# Designing a minibinder for a Bacteroidota general stress protein

The target was a general stress protein from Bacteroidota, or possibly one domain of it.

Target sequence: MNWKSLDNSNILEEVSNLSFEHPVVIFKHSTRCPISHMALSWFERSWSQEEMGVVEPYYLDLIQYRPVSNRVAEVFGVHHESPQLLLIDKGECTYHSSHSNISYKELKKQLGME

Starting binder, 81 residues: SEEAIEKLERLLERAAREIRRLAKEKDDEDLRDMLKSYPSLRKVVARLKKEGTKEAEREAKQLQKEFKKSHKELIKEARAQ

Backbone model:
């Protein structure tokens, strides 16, 4: 997987704008949390670049960049959880999941890919 | 077979208690935040236990190994604060 880093608030505006061209995925990861590590590992192992095509995956280290993580919740109106996956489409969060419920298969379903 | 799933279940219960104690002792917001994720993993383990298949047992063994390592590192770091 080729993650793009979401490490400052200016990038969040770029993510919102980009989401009008392609769906964007944000993965909020806690580097201290065992469950977050396992969820990230499951998600990364499941990711198929062929299936996802132009979908842009962004990685947010929510421990190192807490202010950016707070802005994600504010901008998209989604209560913070750790870990958390957000699907951004046309400037809005259209789907989110958290903790051990984070699933690549479910993300594909939300994208209409089955 | 069910032994691995039961071990994982007990590990998660102990881990949650340890994190809860340290979160209070250190007044650590990140530990409190991550504790919120534990019910979801316990539900996964409960489903594996109900399934009772060889695949569920293999998944439980893999989860136990990965979780135990990560939890040990977390506790070591948290206690060193």
């Amino acid at each position: 997987m080729n993650w793009k880093s979401l490490d400052n608030s200016n990038i969040l505006e770029e993510v919102s704008n980009l989401s009008f061209e392609h769906p964007v995925v944000i993965f909020k990861h806690s580097t201290r949390c065992p469950i977050s590590h396992m969820a990230l590992s499951w998600f990364e192992r499941s990711w198929s670049q062929e299936e996802m095509g132009v979908v842009e995956p962004y990685y947010l280290d929510l421990i190192q960049y807490r202010p950016v993580s707070n802005r994600v919740a504010e901008v998209f109106g989604v209560h913070h959880e750790s870990p958390q996956l957000l699907l951004i489409d046309k400037g809005e969060c259209t789907y989110h999941s958290s903790h051990s419920n984070i699933s690549y298969k479910e993300l594909k379903k939300q994208l209409g890919m089955e | 077979s069910e032994e691995a799933i039961e071990k994982l279940e007990r590990l998660l219960e102990r881990a949650a208690r340890e994190i809860r104690r340290l979160a209070k002792e250190k007044d650590d917001e990140d530990l409190r935040d991550m504790l919120k994720s534990y019910p979801s993993l316990r539900k996964v383990v409960a489903r594996l236990k109900k399934e009772g298949t060889k695949e569920a047992e293999r998944e439980a063994k893999q989860l136990q190994k990965e979780f135990k390592k990560s939890h040990k590192e977390l506790i070591k770091e948290a206690r060193a604060q």

The target site centered on a largely nonpolar helical patch of Pro34, Ile35, Met38 and Trp42. Around it lay Arg32, Cys33, Ile63, Arg66 and loops carrying His80, Ser82, His99 and Ser100. The binder faced this site with its second and third helices.

Target and binder were modeled together, so every structure was computed and every binding outcome was a prediction. Each mutant was built on the running best and compared with it, and its mutations were kept only if it became the new running best.

## The second helix and the target's loops

With p.Asp33Ile, predicted binding was reduced. The binder's aspartate had hydrogen-bonded to target His80, whereas isoleucine only rested against target Ser82. Binder Asp30 also lost touch with target Ile63. A new contact between binder Val44 and target Trp42 apparently could not repay the missing polar bond.

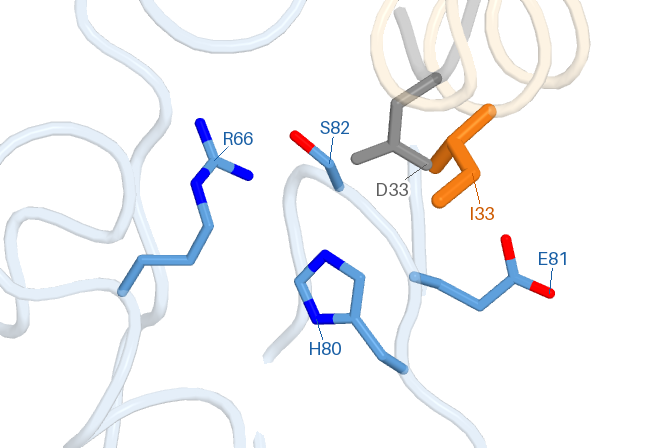
The p.Asp33Ile mutation near target Arg66, His80 and Ser82, with the old side chain gray, the new one orange and target residues blue. Throughout, dashed lines are the polar contacts of just the one model drawn; the description keeps to bonds found in a majority of the models.

The mutant p.Tyr38Phe/p.Ser40Lys also reduced predicted binding. Phenylalanine kept tyrosine's contact with target Ile35, but lysine traded serine's hydrogen bonds to target Ser100 for contact with target His99. Binder Ser37 gained hydrogen bonds to target Ser82 and His99, yet the two mutations together were a net loss.

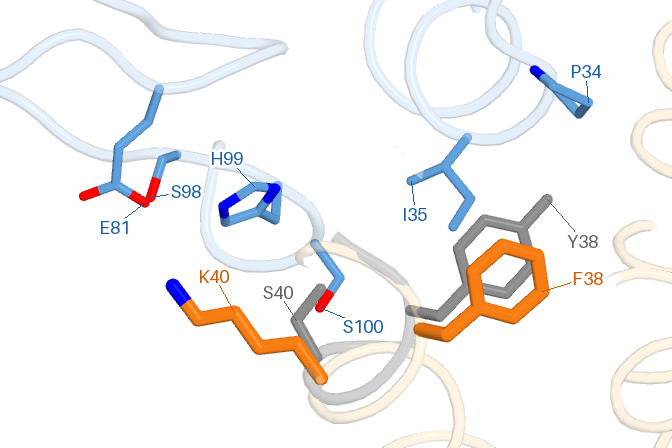
The p.Tyr38Phe/p.Ser40Lys mutations with target Ile35, His99 and Ser100.

## Around target Arg32 and Pro34

For p.Asp28Asn/p.Leu74Phe, predicted binding was greatly reduced, and the binder could not be placed reliably. Its Asp28 had formed a salt bridge with target Arg32, while its Leu74 had lain against target Arg32 and Pro34. Losing the charge, adding a bulky ring, or both could have been responsible.

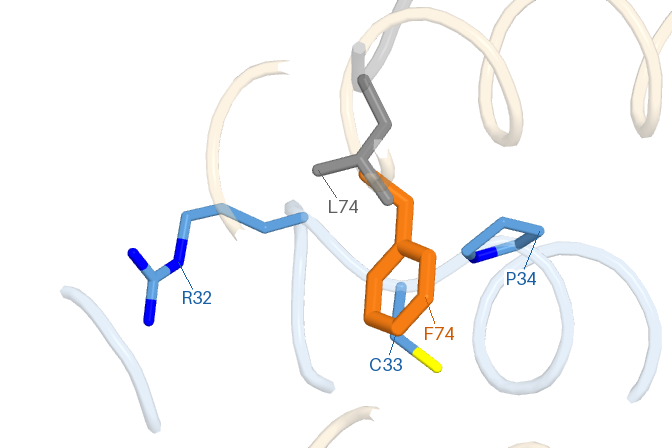
The p.Leu74Phe mutation beside target Arg32, Cys33 and Pro34.

Predicted binding was reduced by p.Met34Gln/p.His71Tyr. Glutamine kept methionine's contact with target Cys33 but replaced packing against target Arg32 with a backbone hydrogen bond. Tyrosine, like histidine, only grazed target Pro34. Binder Asp33 and Ser40 lost hydrogen bonds to target His80 and Ser100, suggesting a wider shift that neither mutation could be blamed for alone.

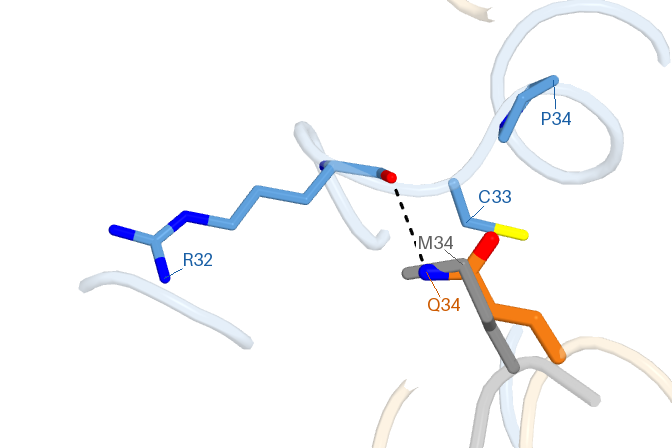
The p.Met34Gln mutation beside target Arg32, Cys33 and Pro34.

The mutation p.Leu31Gly greatly reduced predicted binding and left no dependable pose. Binder Leu31 had only brushed target Arg32, so direct contact explained little. Glycine favors flexibility and offers no side chain for packing, so it may have loosened the helix carrying binder Asp30 and Met34.

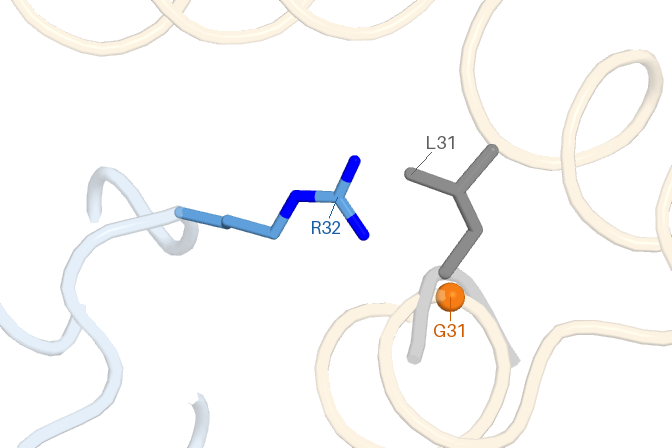
The p.Leu31Gly mutation near target Arg32.

## The nonpolar patch and its edges

With p.Phe67Arg, predicted binding was sharply reduced, and the binder's placement became uncertain. Its phenylalanine, in the third helix, had covered target Pro34 and Met38. Burying a charge against these nonpolar residues was probably costly.

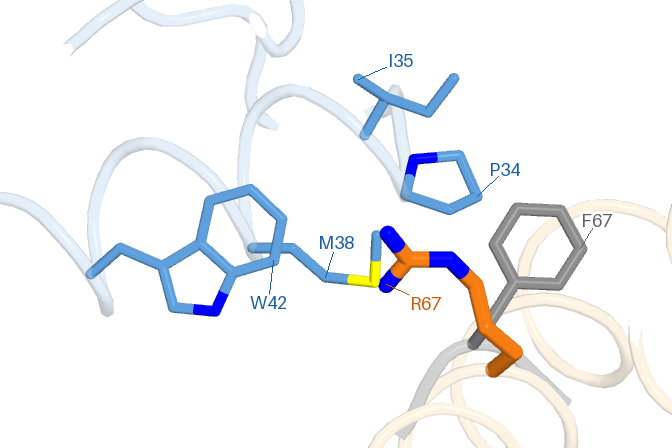
The p.Phe67Arg mutant laid onto the earlier design's pose, with target Pro34, Ile35, Met38 and Trp42.

The mutation p.Leu63Ile improved predicted binding and gave a new running best. Both side chains met target Met38 and Trp42, so the contacts did not explain the gain. Isoleucine branches closer to the backbone and may have fitted this surface better while staying nonpolar.

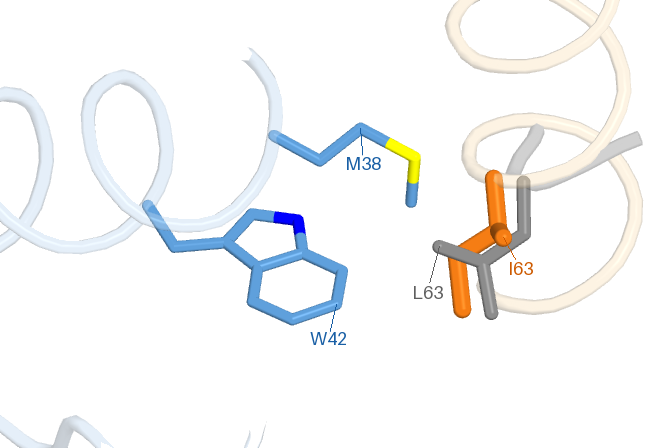
The p.Leu63Ile mutation against target Met38 and Trp42.

Predicted binding was greatly reduced for p.Asp30Glu/p.Leu41Phe. Binder Asp30 had bridged target Arg32 and Arg66 and touched target Ile63, but the longer glutamate kept only the Arg32 salt bridge. Phenylalanine added target Trp42 to leucine's contacts with Ile35 and Met38, while binder Asp33 lost its bond to target His80. The extra nonpolar contact seemed not to offset a disrupted polar network.

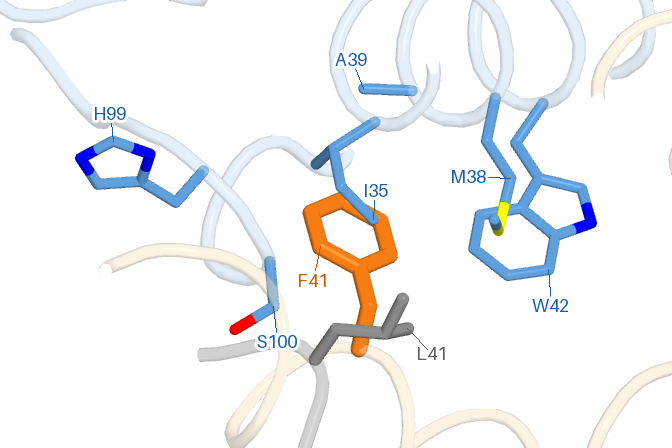
The p.Leu41Phe mutation among target Ile35, Met38 and Trp42.

The mutant p.His71Leu showed greatly reduced predicted binding. Old and new side chains alike made only glancing contact with target Pro34, leaving the size of the loss unexplained.

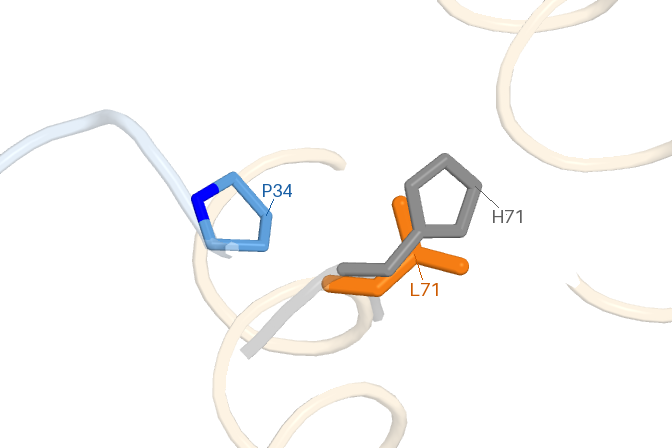
The p.His71Leu mutation near target Pro34.

## The two flanks of the site

For p.Ser40Lys/p.Leu74Asp, predicted binding was heavily reduced, with no trustworthy pose. Binder Ser40 had bonded to target Ser100, and binder Leu74 had covered target Arg32 and Pro34. Lysine at 40 had allowed a pose in an earlier mutant, which cast suspicion on the aspartate, a poor partner for proline's nonpolar ring.

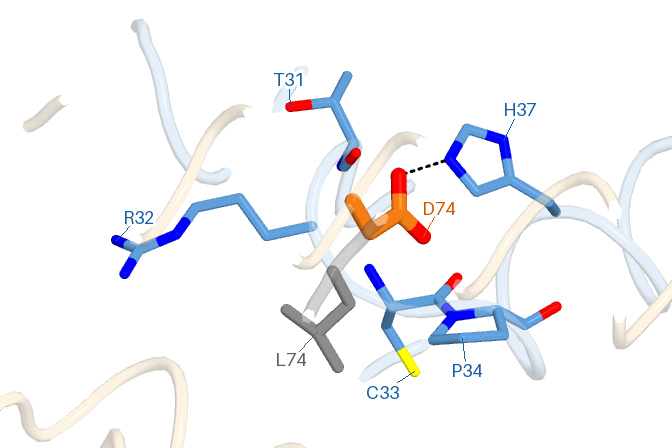
The p.Leu74Asp mutation beside target Arg32, Pro34 and His37.

The pair p.Tyr38Phe/p.Gln62Asp greatly reduced predicted binding. Phenylalanine again retained target Ile35, while aspartate lost glutamine's faint contact with target Arg45. Binder Ser37 again gained hydrogen bonds, and binder Asp30 lost packing against target Arg32. These modest changes did not clearly account for the drop.

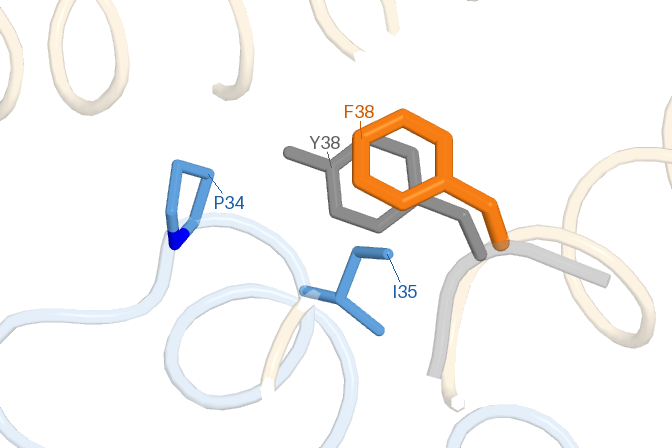
The p.Tyr38Phe mutation next to target Pro34 and Ile35.

With p.Asp33Glu/p.Leu74Gln, predicted binding was reduced. Glutamate kept the bond to target His80, added a salt bridge with target Arg66 and touched target Ser82. Glutamine, however, held target Arg32 without reaching Pro34. Binder Leu41 and Ile63 both lost target Met38, so weaker nonpolar packing may have outweighed the polar gain.

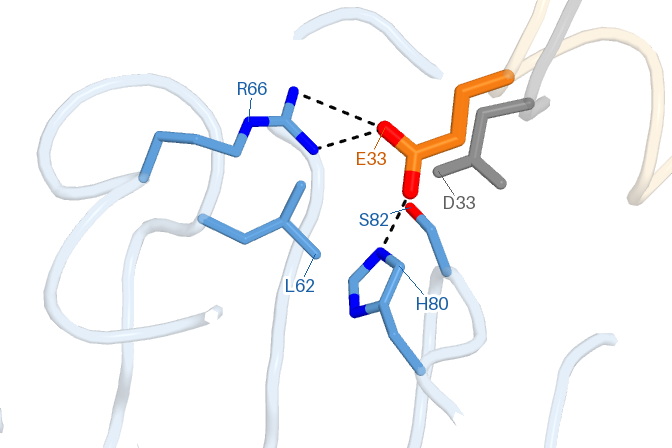
The p.Asp33Glu mutation with target Arg66, His80 and Ser82.

Predicted binding was strongly reduced by p.Asp33Phe/p.Met34Leu. Phenylalanine lay along target His80, Glu81 and Ser82 but lacked aspartate's hydrogen bond. Leucine kept target Cys33 and lost Arg32, although binder Glu77 gained a salt bridge to that arginine. As with isoleucine earlier, a nonpolar residue at 33 seemed ill suited, but the leucine may have contributed.

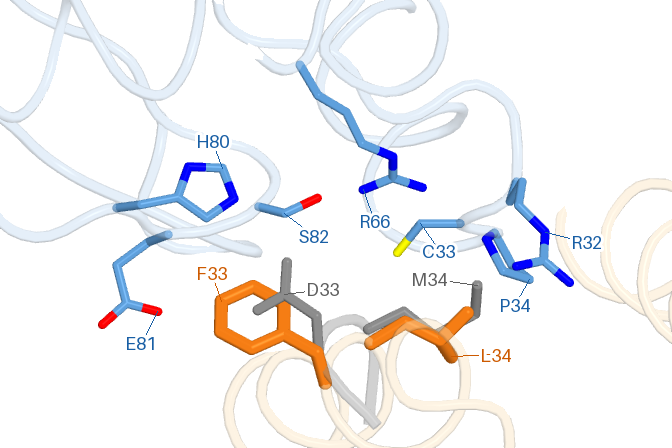
The p.Asp33Phe/p.Met34Leu mutations with target Arg32, Cys33, His80, Glu81 and Ser82.

On its own, p.Leu74Gln greatly reduced predicted binding. Glutamine touched and hydrogen-bonded to target Arg32 but gave up leucine's contact with target Pro34, which binder Met34 now reached. This suggested that leucine's nonpolar cover mattered more than the new bond. It also implied that p.Asp33Glu had softened the loss when the two were paired.

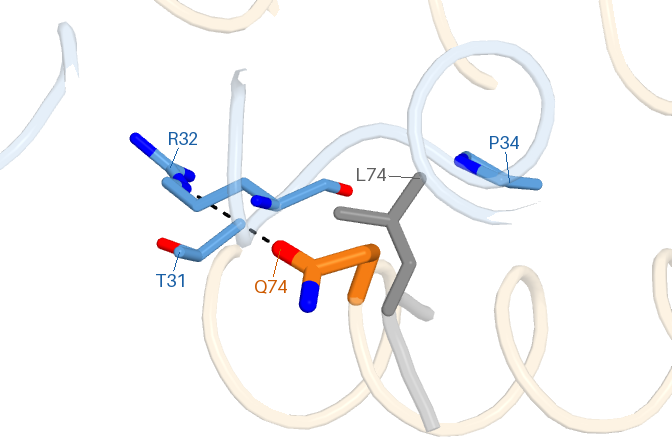
The p.Leu74Gln mutation beside target Arg32 and Pro34.

## Near target Pro34 and His99

The mutant p.Lys36Pro/p.Ser70Leu improved predicted binding and became the running best, retaining p.Leu63Ile. Proline, like lysine, only skimmed target His99. Serine had touched target Pro34, and the larger leucine reached target His37 as well. Binder Phe67 gained target Ile35, and binder Ser40 moved toward target His99, keeping only its backbone bond to Ser100. Broader nonpolar cover was a plausible cause, though proline may have helped by reshaping the second helix.

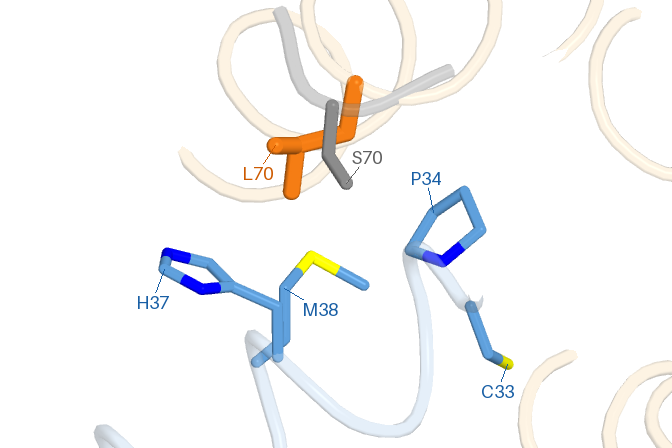
The p.Ser70Leu mutation against target Pro34 and His37.

With p.Met34Gln/p.Pro36Ala, predicted binding was greatly reduced. Glutamine again exchanged packing against target Arg32 for a backbone hydrogen bond, and alanine stayed at the fringe of target His99. Binder Ser40 regained its fuller contact with target Ser100, but binder Asp30 lost target Arg66 and binder Phe67 lost target Ile35. Either mutation could have driven these shifts.

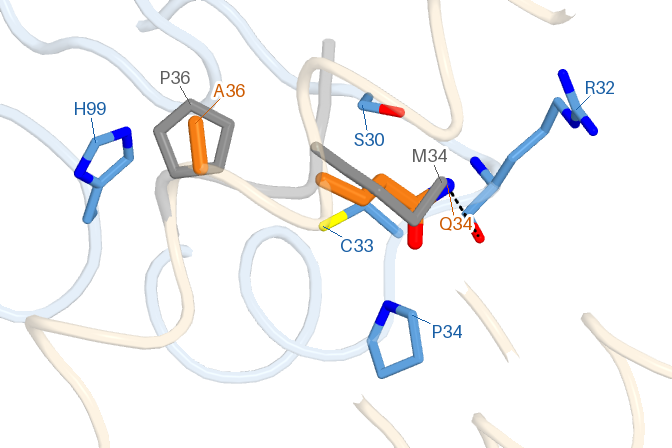
The p.Met34Gln/p.Pro36Ala mutations with target Arg32, Cys33 and His99.

## What the target wanted

The best design overall was p.Lys36Pro/p.Leu63Ile/p.Ser70Leu. Its predicted binding was greatly improved over the start, and its interface was modeled with confidence.

Final binder sequence: SEEAIEKLERLLERAAREIRRLAKEKDDEDLRDMLPSYPSLRKVVARLKKEGTKEAEREAKQIQKEFKKLHKELIKEARAQ

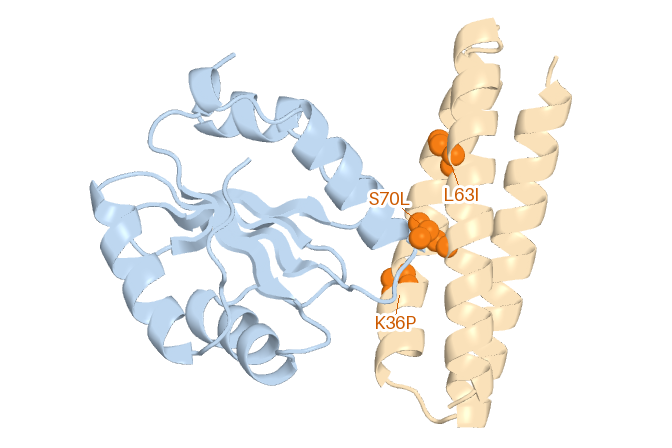
The whole final complex, with the target pale blue, the binder pale orange and side chains that differ from the start as orange spheres.

The predictions favored a nonpolar face on the binder's third helix, with Ile63, Phe67, Leu70 and Leu74 covering the target from Met38 across Pro34 to Arg32. From the second helix, binder Tyr38 and Leu41 met target Ile35, and binder Met34 lay against target Arg32 and Cys33.

At the rim, they favored acidic residues: binder Asp28 and Asp30 for target Arg32, and binder Asp30 and Asp33 for target Arg66, with Asp33 also bonding to target His80. Small polar serines at binder 37 and 40 sat beside the target's His99 loop, although several of these preferences rested only on paired mutations.

The predictions argued against arginine at binder 67, polar replacements at 74 and nonpolar ones at 33, and less directly against glutamine at 34. They also favored keeping binder Leu31 and His71, despite their slight contact with the target. New hydrogen bonds generally did not rescue mutants that gave up nonpolar cover or established salt bridges.